Mutations in a minibinder against methionine--tRNA ligase

The target is methionine--tRNA ligase from Planctomycetota.

Target sequence: MSRAPQRRAPCCGVRGMRPPPIAPPWTGVRRPEDRTMTEASDIITIGDFAKVKLRVARVLEAREHPNADKLLILKVDLGGERRQICAGLRGHYTPEQLVGRNLVVVANLAPRMMRGEESNGMLLAASDGEHRRVVFLTPEADIEPGAAVS

Starting binder sequence: SEVVEVELGGERFPLRLMYDEQFGRTRYRPSPSSSSNASRVEHLRANIRFTRALLRSGLLSAEERRDERRELRDLRRALRQAIREYRAEQAAQ

The two are predicted to dock like this:
Amino acid sequence: MSRAPQRRAPCCGVRGMRPPPIAPPWTGVRRPEDRTMTEASDIITIGDFAKVKLRVARVLEAREHPNADKLLILKVDLGGERRQICAGLRGHYTPEQLVGRNLVVVANLAPRMMRGEESNGMLLAASDGEHRRVVFLTPEADIEPGAAVS
Amino acid sequence: SEVVEVELGGERFPLRLMYDEQFGRTRYRPSPSSSSNASRVEHLRANIRFTRALLRSGLLSAEERRDERRELRDLRRALRQAIREYRAEQAAQ
């Protein structure tokens, strides 16, 4: 009966296995060598969905992105918290149309940099397959900013 | 996300991991604190200072320097807009 070898499994034949290529750290990039399996199902569990925090956000201000022709910059109220979100609504809405509107946002998305502007969250929008129409999601009736969406 | 402090050229920068859409990768950048116009100006200035410190550091390849100069241009344009909007907000009080 072999004992667990020293740390890093010293010198046993298992150590002779070819090391895998260095993968980019941390990012969820799929390794090429793992592609022998069939694509995994897109079905998620309720536990997976529960990780996504959806909240109602009210648009306080909207402006054109200085560097990106498809983006608007929104300042939103998430119920006592304010955030900047960059959104692909330009050309589909004017900034004036958005002020005072309620959005549905993913509140726990990691911050993103978009052509010099930070985006801290993501609004939900429906679009057709050619993006000729982009329509943001909103609660059917008025509700307080910060309300949870489930 | 986790804040990491980095020292470049004798200056300390509090950074947070951010996904950069333009370059398709995750990298450390100065962290914003809020979405007010004053806070937006603050964060753009911090990003400009960090980007300039990177460009001076000698740590970047030629390709990375080109990317950071492009970033600097975008940040400066964004800062000009942010300052204009901050002044308009103040004038409307």
């Amino acid at each position: 009966m072999s004992r667990a070898p020293q740390r890093r499994a010293p010198c046993c034949g298992v150590r002779g296995m070819r090391p895998p290529p260095i993968a980019p750290p941390w990012t969820g990039v799929r390794r090429p060598e793992d592609r022998t399996m069939t694509e995994a199902s897109d079905i998620i569990t309720i536990g997976d969905f529960a990780k996504v925090k959806l909240r109602v956000a009210r648009v306080l201000e909207a402006r054109e992105h200085p560097n990106a022709d498809k983006l608007l910059i929104l300042k939103v109220d998430l119920g006592g918290e304010r955030r900047q979100i960059c959104a692909g609504l330009r050309g589909h809405y004017t900034p004036e149309q958005l002020v005072g509107r309620n959005l549905v946002v993913v509140a726990n998305l990691a911050p993103r940099m978009m052509r010099g502007e930070e985006s801290n969250g993501m609004l939900l929008a429906a679009s057709d397959g050619e993006h000729r129409r982009v329509v943001f999601l909103t609660p059917e009736a008025d509700i307080e900013p910060g309300a949870a969406v489930s | 996300s986790e804040v990491v402090e980095v020292e470049l050229g004798g200056e300390r920068f509090p950074l947070r991991l951010m996904y950069d859409e333009q370059f398709g990768r995750t990298r450390y950048r100065p962290s914003p604190s809020s979405s007010s116009n004053a806070s937006r100006v603050e964060h753009l200035r911090a990003n400009i200072r960090f980007t300039r410190a990177l460009l001076r550091s000698g740590l970047l390849s030629a390709e990375e320097r080109r990317d950071e100069r492009r970033e600097l241009r975008d940040l400066r344009r964004a800062l000009r807009q942010a300052i204009r909007e901050y002044r308009a907000e103040q004038a409307a009080q």

All structures and effects on binding here are a model's predictions, presumably reasonable but never measured.

1. We begin with S33P and A78S in the binder, and predicted affinity rises sharply. A78, on helix 2, rests against target E117. Serine adds a hydroxyl with little extra bulk and hydrogen bonds to both target E117 and N67. The new loop proline only grazes target E118. The serine's bonds are a plausible explanation, but the mutations arrive together and contacts change elsewhere too, so neither gets sole credit. We keep both.

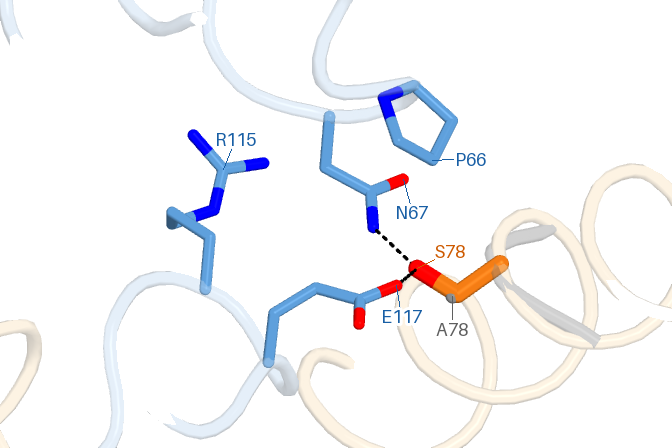
A78S near target P66, N67, R115 and E117, with the old binder laid onto the new pose (old side chain gray, new orange, target residues blue). Throughout, dashed lines are the polar contacts of just the one model drawn; the description keeps to bonds found in a majority of the models.

2. Next come R40H, H43S and S78L, which are predicted to be very harmful. Beforehand, binder R40 forms a salt bridge with target E117, and binder H43 lies against target M113. The variant cannot be placed reliably, so we can only infer the cause: histidine is mostly uncharged, serine offers methionine little surface, and leucine lacks the hydroxyl we just gained.

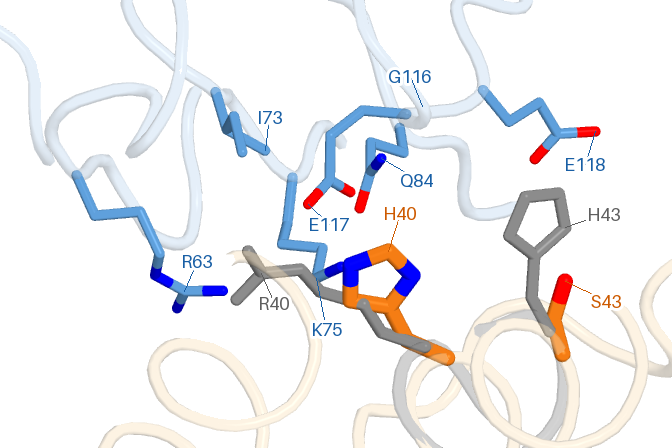
R40H and H43S laid onto the earlier pose, with target residues including R63, K75, E117 and E118.

3. With Y28F, L60A and E85R, predicted affinity falls steeply. In the best design so far, binder Y28 meets target P25, binder L60 brushes target W26, and binder E85 pairs with target R63. No dependable arrangement emerges for the variant. Turning a salt bridge into two facing positive charges is a likely cost, though this trial does not isolate it.

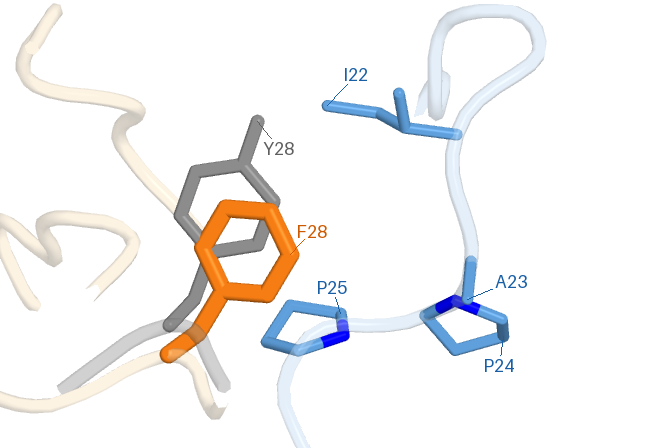
Y28F laid onto the earlier pose, beside target I22, A23, P24 and P25.

4. E7D, L8M and E85D are expected to reduce affinity greatly. Binder position 7 has no lasting contact either way, M8 gains one with target W26, and the shorter acid at 85 retains its salt bridge to target R63. Meanwhile, binder strand 3 loses its contacts with target P25, T27 and V29. Those losses may matter, since contacts at the mutated positions do not explain the drop.

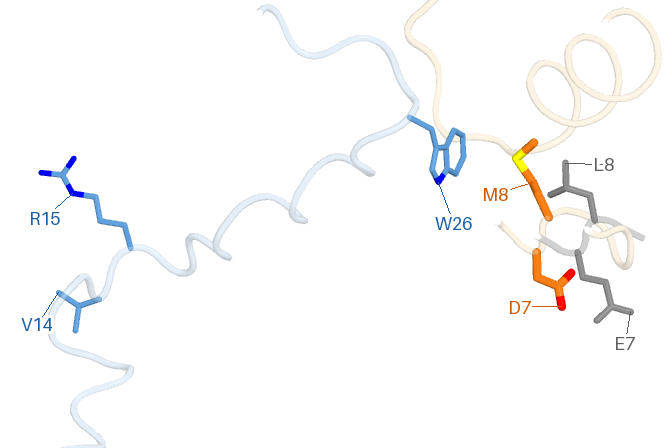
E7D and L8M, with target V14, R15 and W26.

5. We now try T26E and Y28W, both on strand 3, and the pair is predicted to be strongly harmful. Binder T26 and Y28 make backbone hydrogen bonds with target V29 and P25, respectively. The new residues could in principle make the same bonds, but the variant's position on the target is uncertain, and the cause remains open.

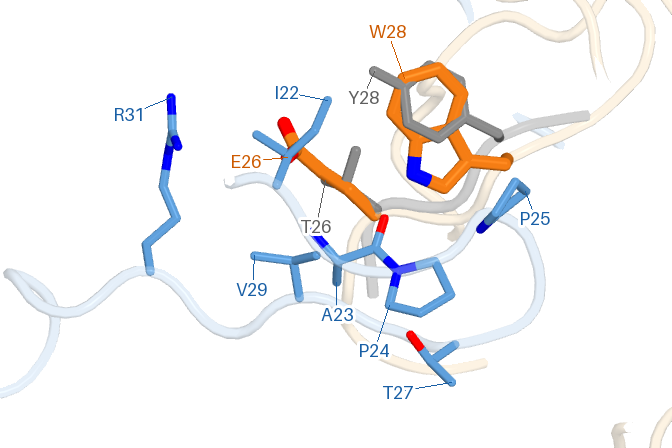
Y28W and T26E laid onto the earlier pose, with target residues including P25, T27 and V29.

6. V4R, Y28W and P32F together are expected to enhance affinity. The binder shifts, and position 28 trades its contacts with target P25 for packing against target W26, a reasonable partner for a broad aromatic ring. Binder R4 has no persistent partner, and F32, like the proline before it, only skims target E118. Elsewhere, binder M18 and D74 regain contacts with target E118 and R115, respectively. Y28W has now appeared in both a loss and a gain, so its context seems to matter. All three mutations go forward.

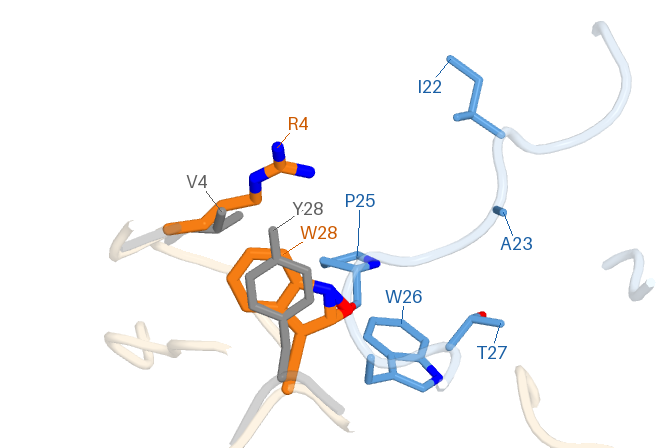
Y28W and V4R, with target I22, A23, P25, W26 and T27.

7. R4Y and G24A follow, and predicted affinity falls a long way. On strand 1, the tyrosine settles against target P20 and P21, where arginine had no regular contact. Binder position 24 remains without a partner. Aromatic rings often sit well against proline, but this added contact comes with a shift of the binder, and the contacts alone do not account for the loss.

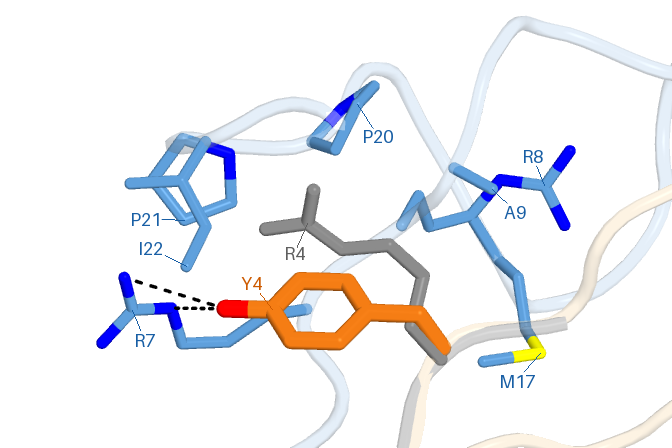
R4Y with the old binder laid onto the new pose, among target residues including P20, P21 and I22.

8. M18W with G24Y is predicted to be very harmful. Binder M18, on strand 2, nestles among target P111, R112, M113 and E118, and tryptophan keeps only R112 of these. The binder adopts a different pose, with its Y24 reaching target G88, H131 and V134. Flexible methionine may fit the original site better than a rigid ring, although either mutation could drive the move.

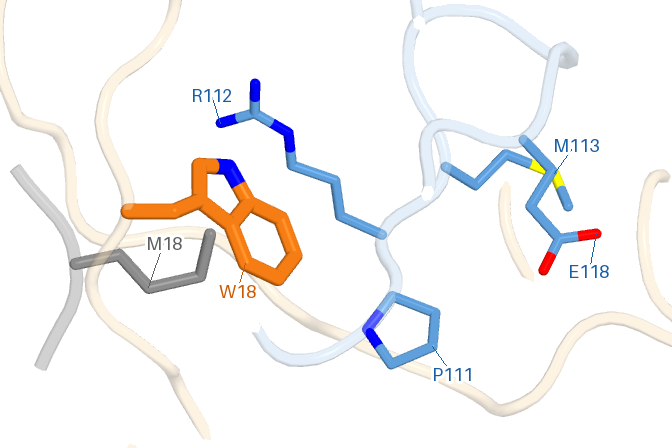
M18W, with target P111, R112, M113 and E118.

9. With T26E, S34V and R77E, predicted affinity rises. Binder loop residue S34 lies against target R83. Valine instead contacts target Q84 and E118 and hydrogen bonds to both through its backbone, perhaps because its branched side chain favors an extended conformation. On helix 2, E77 only brushes target P66 and N67, which arginine contacted more fully. Binder position 26 has no stable contact just before or after this change. As the binder shifts, its H43 engages target M113 and the backbone of G116. We carry all three forward, with the credit shared.

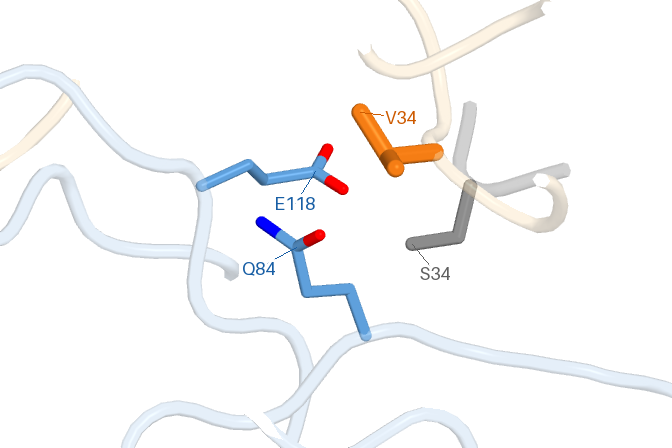
S34V beside target Q84 and E118, with the old binder laid onto the new pose.

10. Y19F and E68D are expected to reduce affinity. On strand 2, phenylalanine preserves the backbone hydrogen bond to target M113 but loses tyrosine's contact with target R112, and the binder shifts. Position 68, on binder helix 2, has no lasting partner in either form. Tyrosine may suit the polar arginine better, though we cannot exclude an indirect effect of aspartate on the helix.

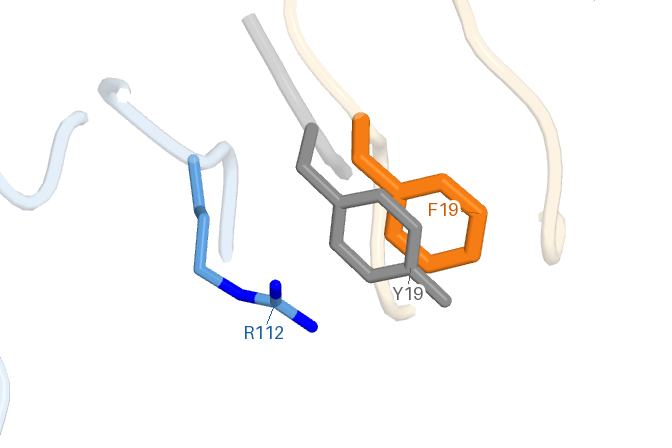
Y19F beside target R112, with the old binder laid onto the new pose.

11. For R4S, R16W and S36Q, predicted affinity falls sharply. In the best design so far, neither binder arginine holds a target contact, and binder S36 only grazes target K75. The variant has no trustworthy placement. The old contacts offer little explanation, and an effect on the binder's own fold or charge is only a possibility.

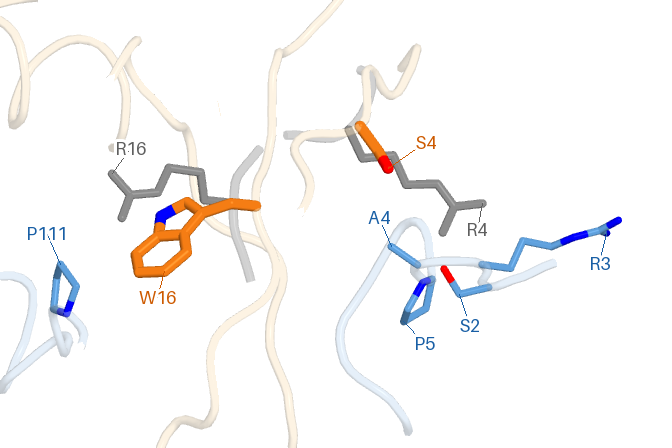
R4S and R16W laid onto the earlier pose, with target S2, R3, A4, P5 and P111.

12. E21G, L44G and D67F are predicted to be harmless, leaving affinity about the same. Glycine gives up binder E21's salt bridge to target R112 and its contact with M114, but its backbone still bonds to target M113 and now also to R112. Binder position 44 loses a faint contact with target G116 and E117, while 67 stays unengaged. Binder Y19 gains a backbone bond to target P111, so backbone pairing may offset the side-chain losses. The best design so far stays unchanged.

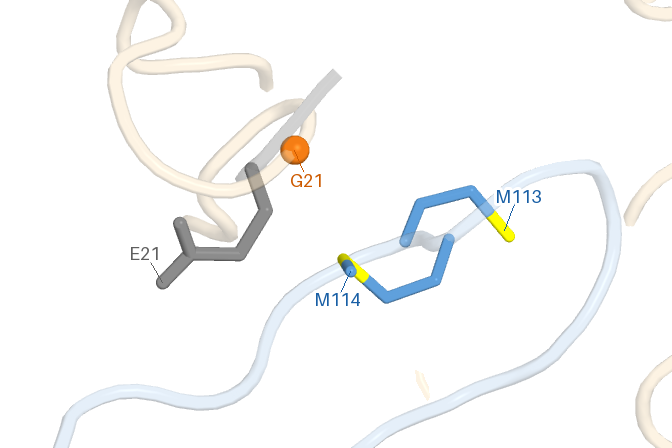
E21G beside target M113 and M114, with the old binder laid onto the new pose.

13. Now consider V6F, F50M and L75M, which are expected to reduce affinity greatly. Of the original residues, only L75 on helix 2 consistently meets the target, at G116, where the absence of a side chain permits close approach. The variant's binding mode is unresolved. It may disturb that fit, or the hydrophobic packing within the binder.

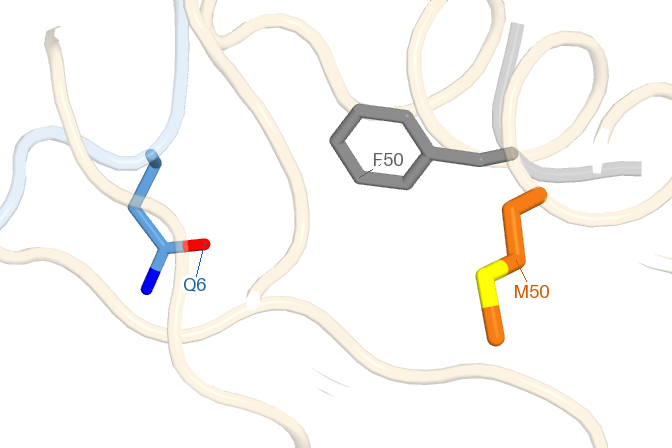
F50M laid onto the earlier pose, with target Q6.

14. M18S, R27Y and W28F are predicted to be strongly harmful. Binder positions 27 and 28 have no regular target contacts at this stage, whereas M18 lies against target P111, R112 and M113. We have no reliable complex for the variant. Serine is probably too short to fill methionine's place, but the strand 3 mutations could also contribute.

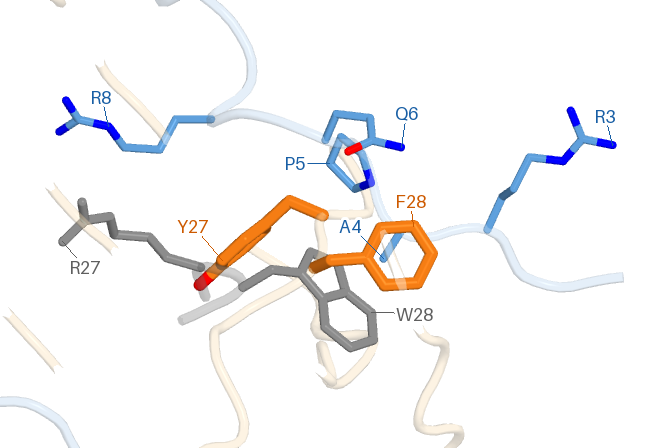
W28F and R27Y laid onto the earlier pose, with target R3, A4, P5, Q6 and R8.

15. With V34Y, R40F and Q81F, predicted affinity falls steeply. Binder V34 contacts target Q84 and E118, binder R40 pairs with target E117, and binder Q81 bonds to the backbone of target E64 while leaning on P66. The new contacts cannot be read with confidence. Phenylalanine's side chain supplies neither a charge nor those hydrogen bonds, so lost polar interactions are a reasonable suspicion.

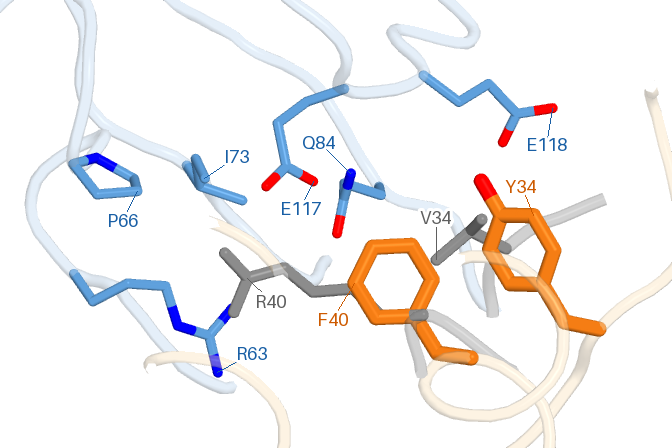
V34Y and R40F laid onto the earlier pose, with target residues including R63, Q84, E117 and E118.

16. Q22R, F23L and V34Y are predicted to be harmful. Binder position 22 still lies against target R115, but now brings a positive charge next to it. Position 23 remains unengaged, and tyrosine at 34 loses all of valine's contacts with target Q84 and E118. The binder shifts, and its H43 lets go of target M113 and G116. Charge repulsion and excess bulk in the loop are both plausible causes.

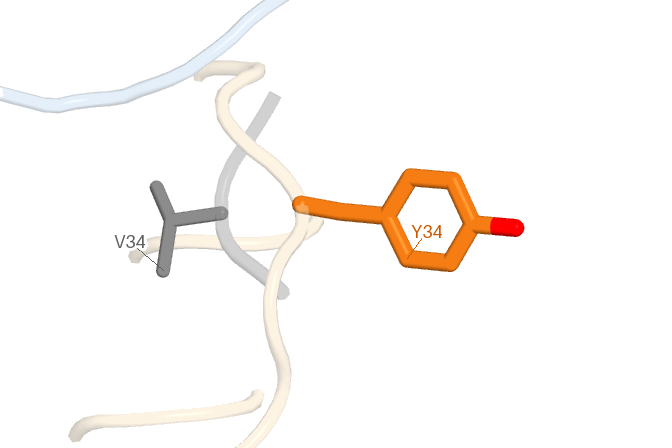
V34Y with the old binder laid onto the new pose, and no target residue near enough to draw.

17. V6T and F50N are expected to reduce affinity by a large margin. Neither binder V6, on strand 1, nor F50, on helix 1, makes a lasting target contact, yet the variant finds no convincing pose. Both mutations add polarity, but the hydrophobic replacements in trial 13 also accompanied a large loss. Perhaps these positions support the fold through their particular shapes.

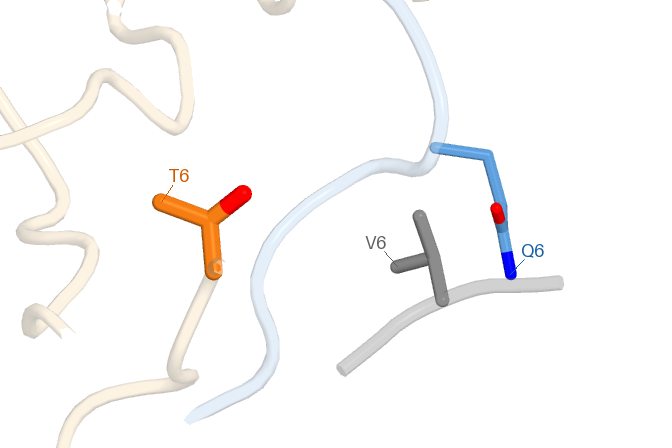
V6T laid onto the earlier pose, with target Q6.

The best design overall is the one from trial 9. It carries V4R, T26E, Y28W, P32F, S33P, S34V, R77E and A78S. Its predicted affinity is far above that of the start, and its interface is modelled with confidence.

Final binder sequence: SEVREVELGGERFPLRLMYDEQFGRERWRPSFPVSSNASRVEHLRANIRFTRALLRSGLLSAEERRDERRELRDLRESLRQAIREYRAEQAAQ

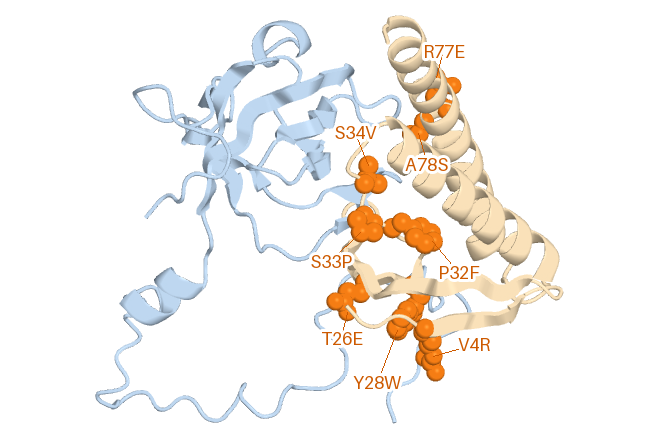
The whole final complex, with the target pale blue, the binder pale orange and side chains that differ from the start as orange spheres.

So what does this target want? The predictions favor a binder that pairs its backbone with target M113, through binder positions 19 and 21, and covers the neighboring side chains. That means flexible methionine at binder position 18, tyrosine at 19, and neutral glutamine at 22 beside target R115. The salt bridge from binder E21 appears dispensable in the one combination tried. At binder position 34, the predictions favor compact valine, with its backbone bonded to target Q84 and E118.

On the binder's helices, they favor mostly polar partners: R40 for target E117, H43 for target M113 and G116, and a small hydroxyl at 78 for target N67 and E117. Binder D74 and E85 offer acids to target R115 and R63, binder Q81 bonds to the backbone of target E64, and binder L75 supplies a hydrophobic contact at target G116.

The predictions disfavor variants with much larger or smaller residues at binder position 18, tyrosine at 34, leucine at 78, positive charges at 22 or 85, or no arginine at 40. They also favor leaving binder V6 and F50 alone, although neither holds on to the target. Because every trial changes several residues, each of these preferences is an inference from combinations.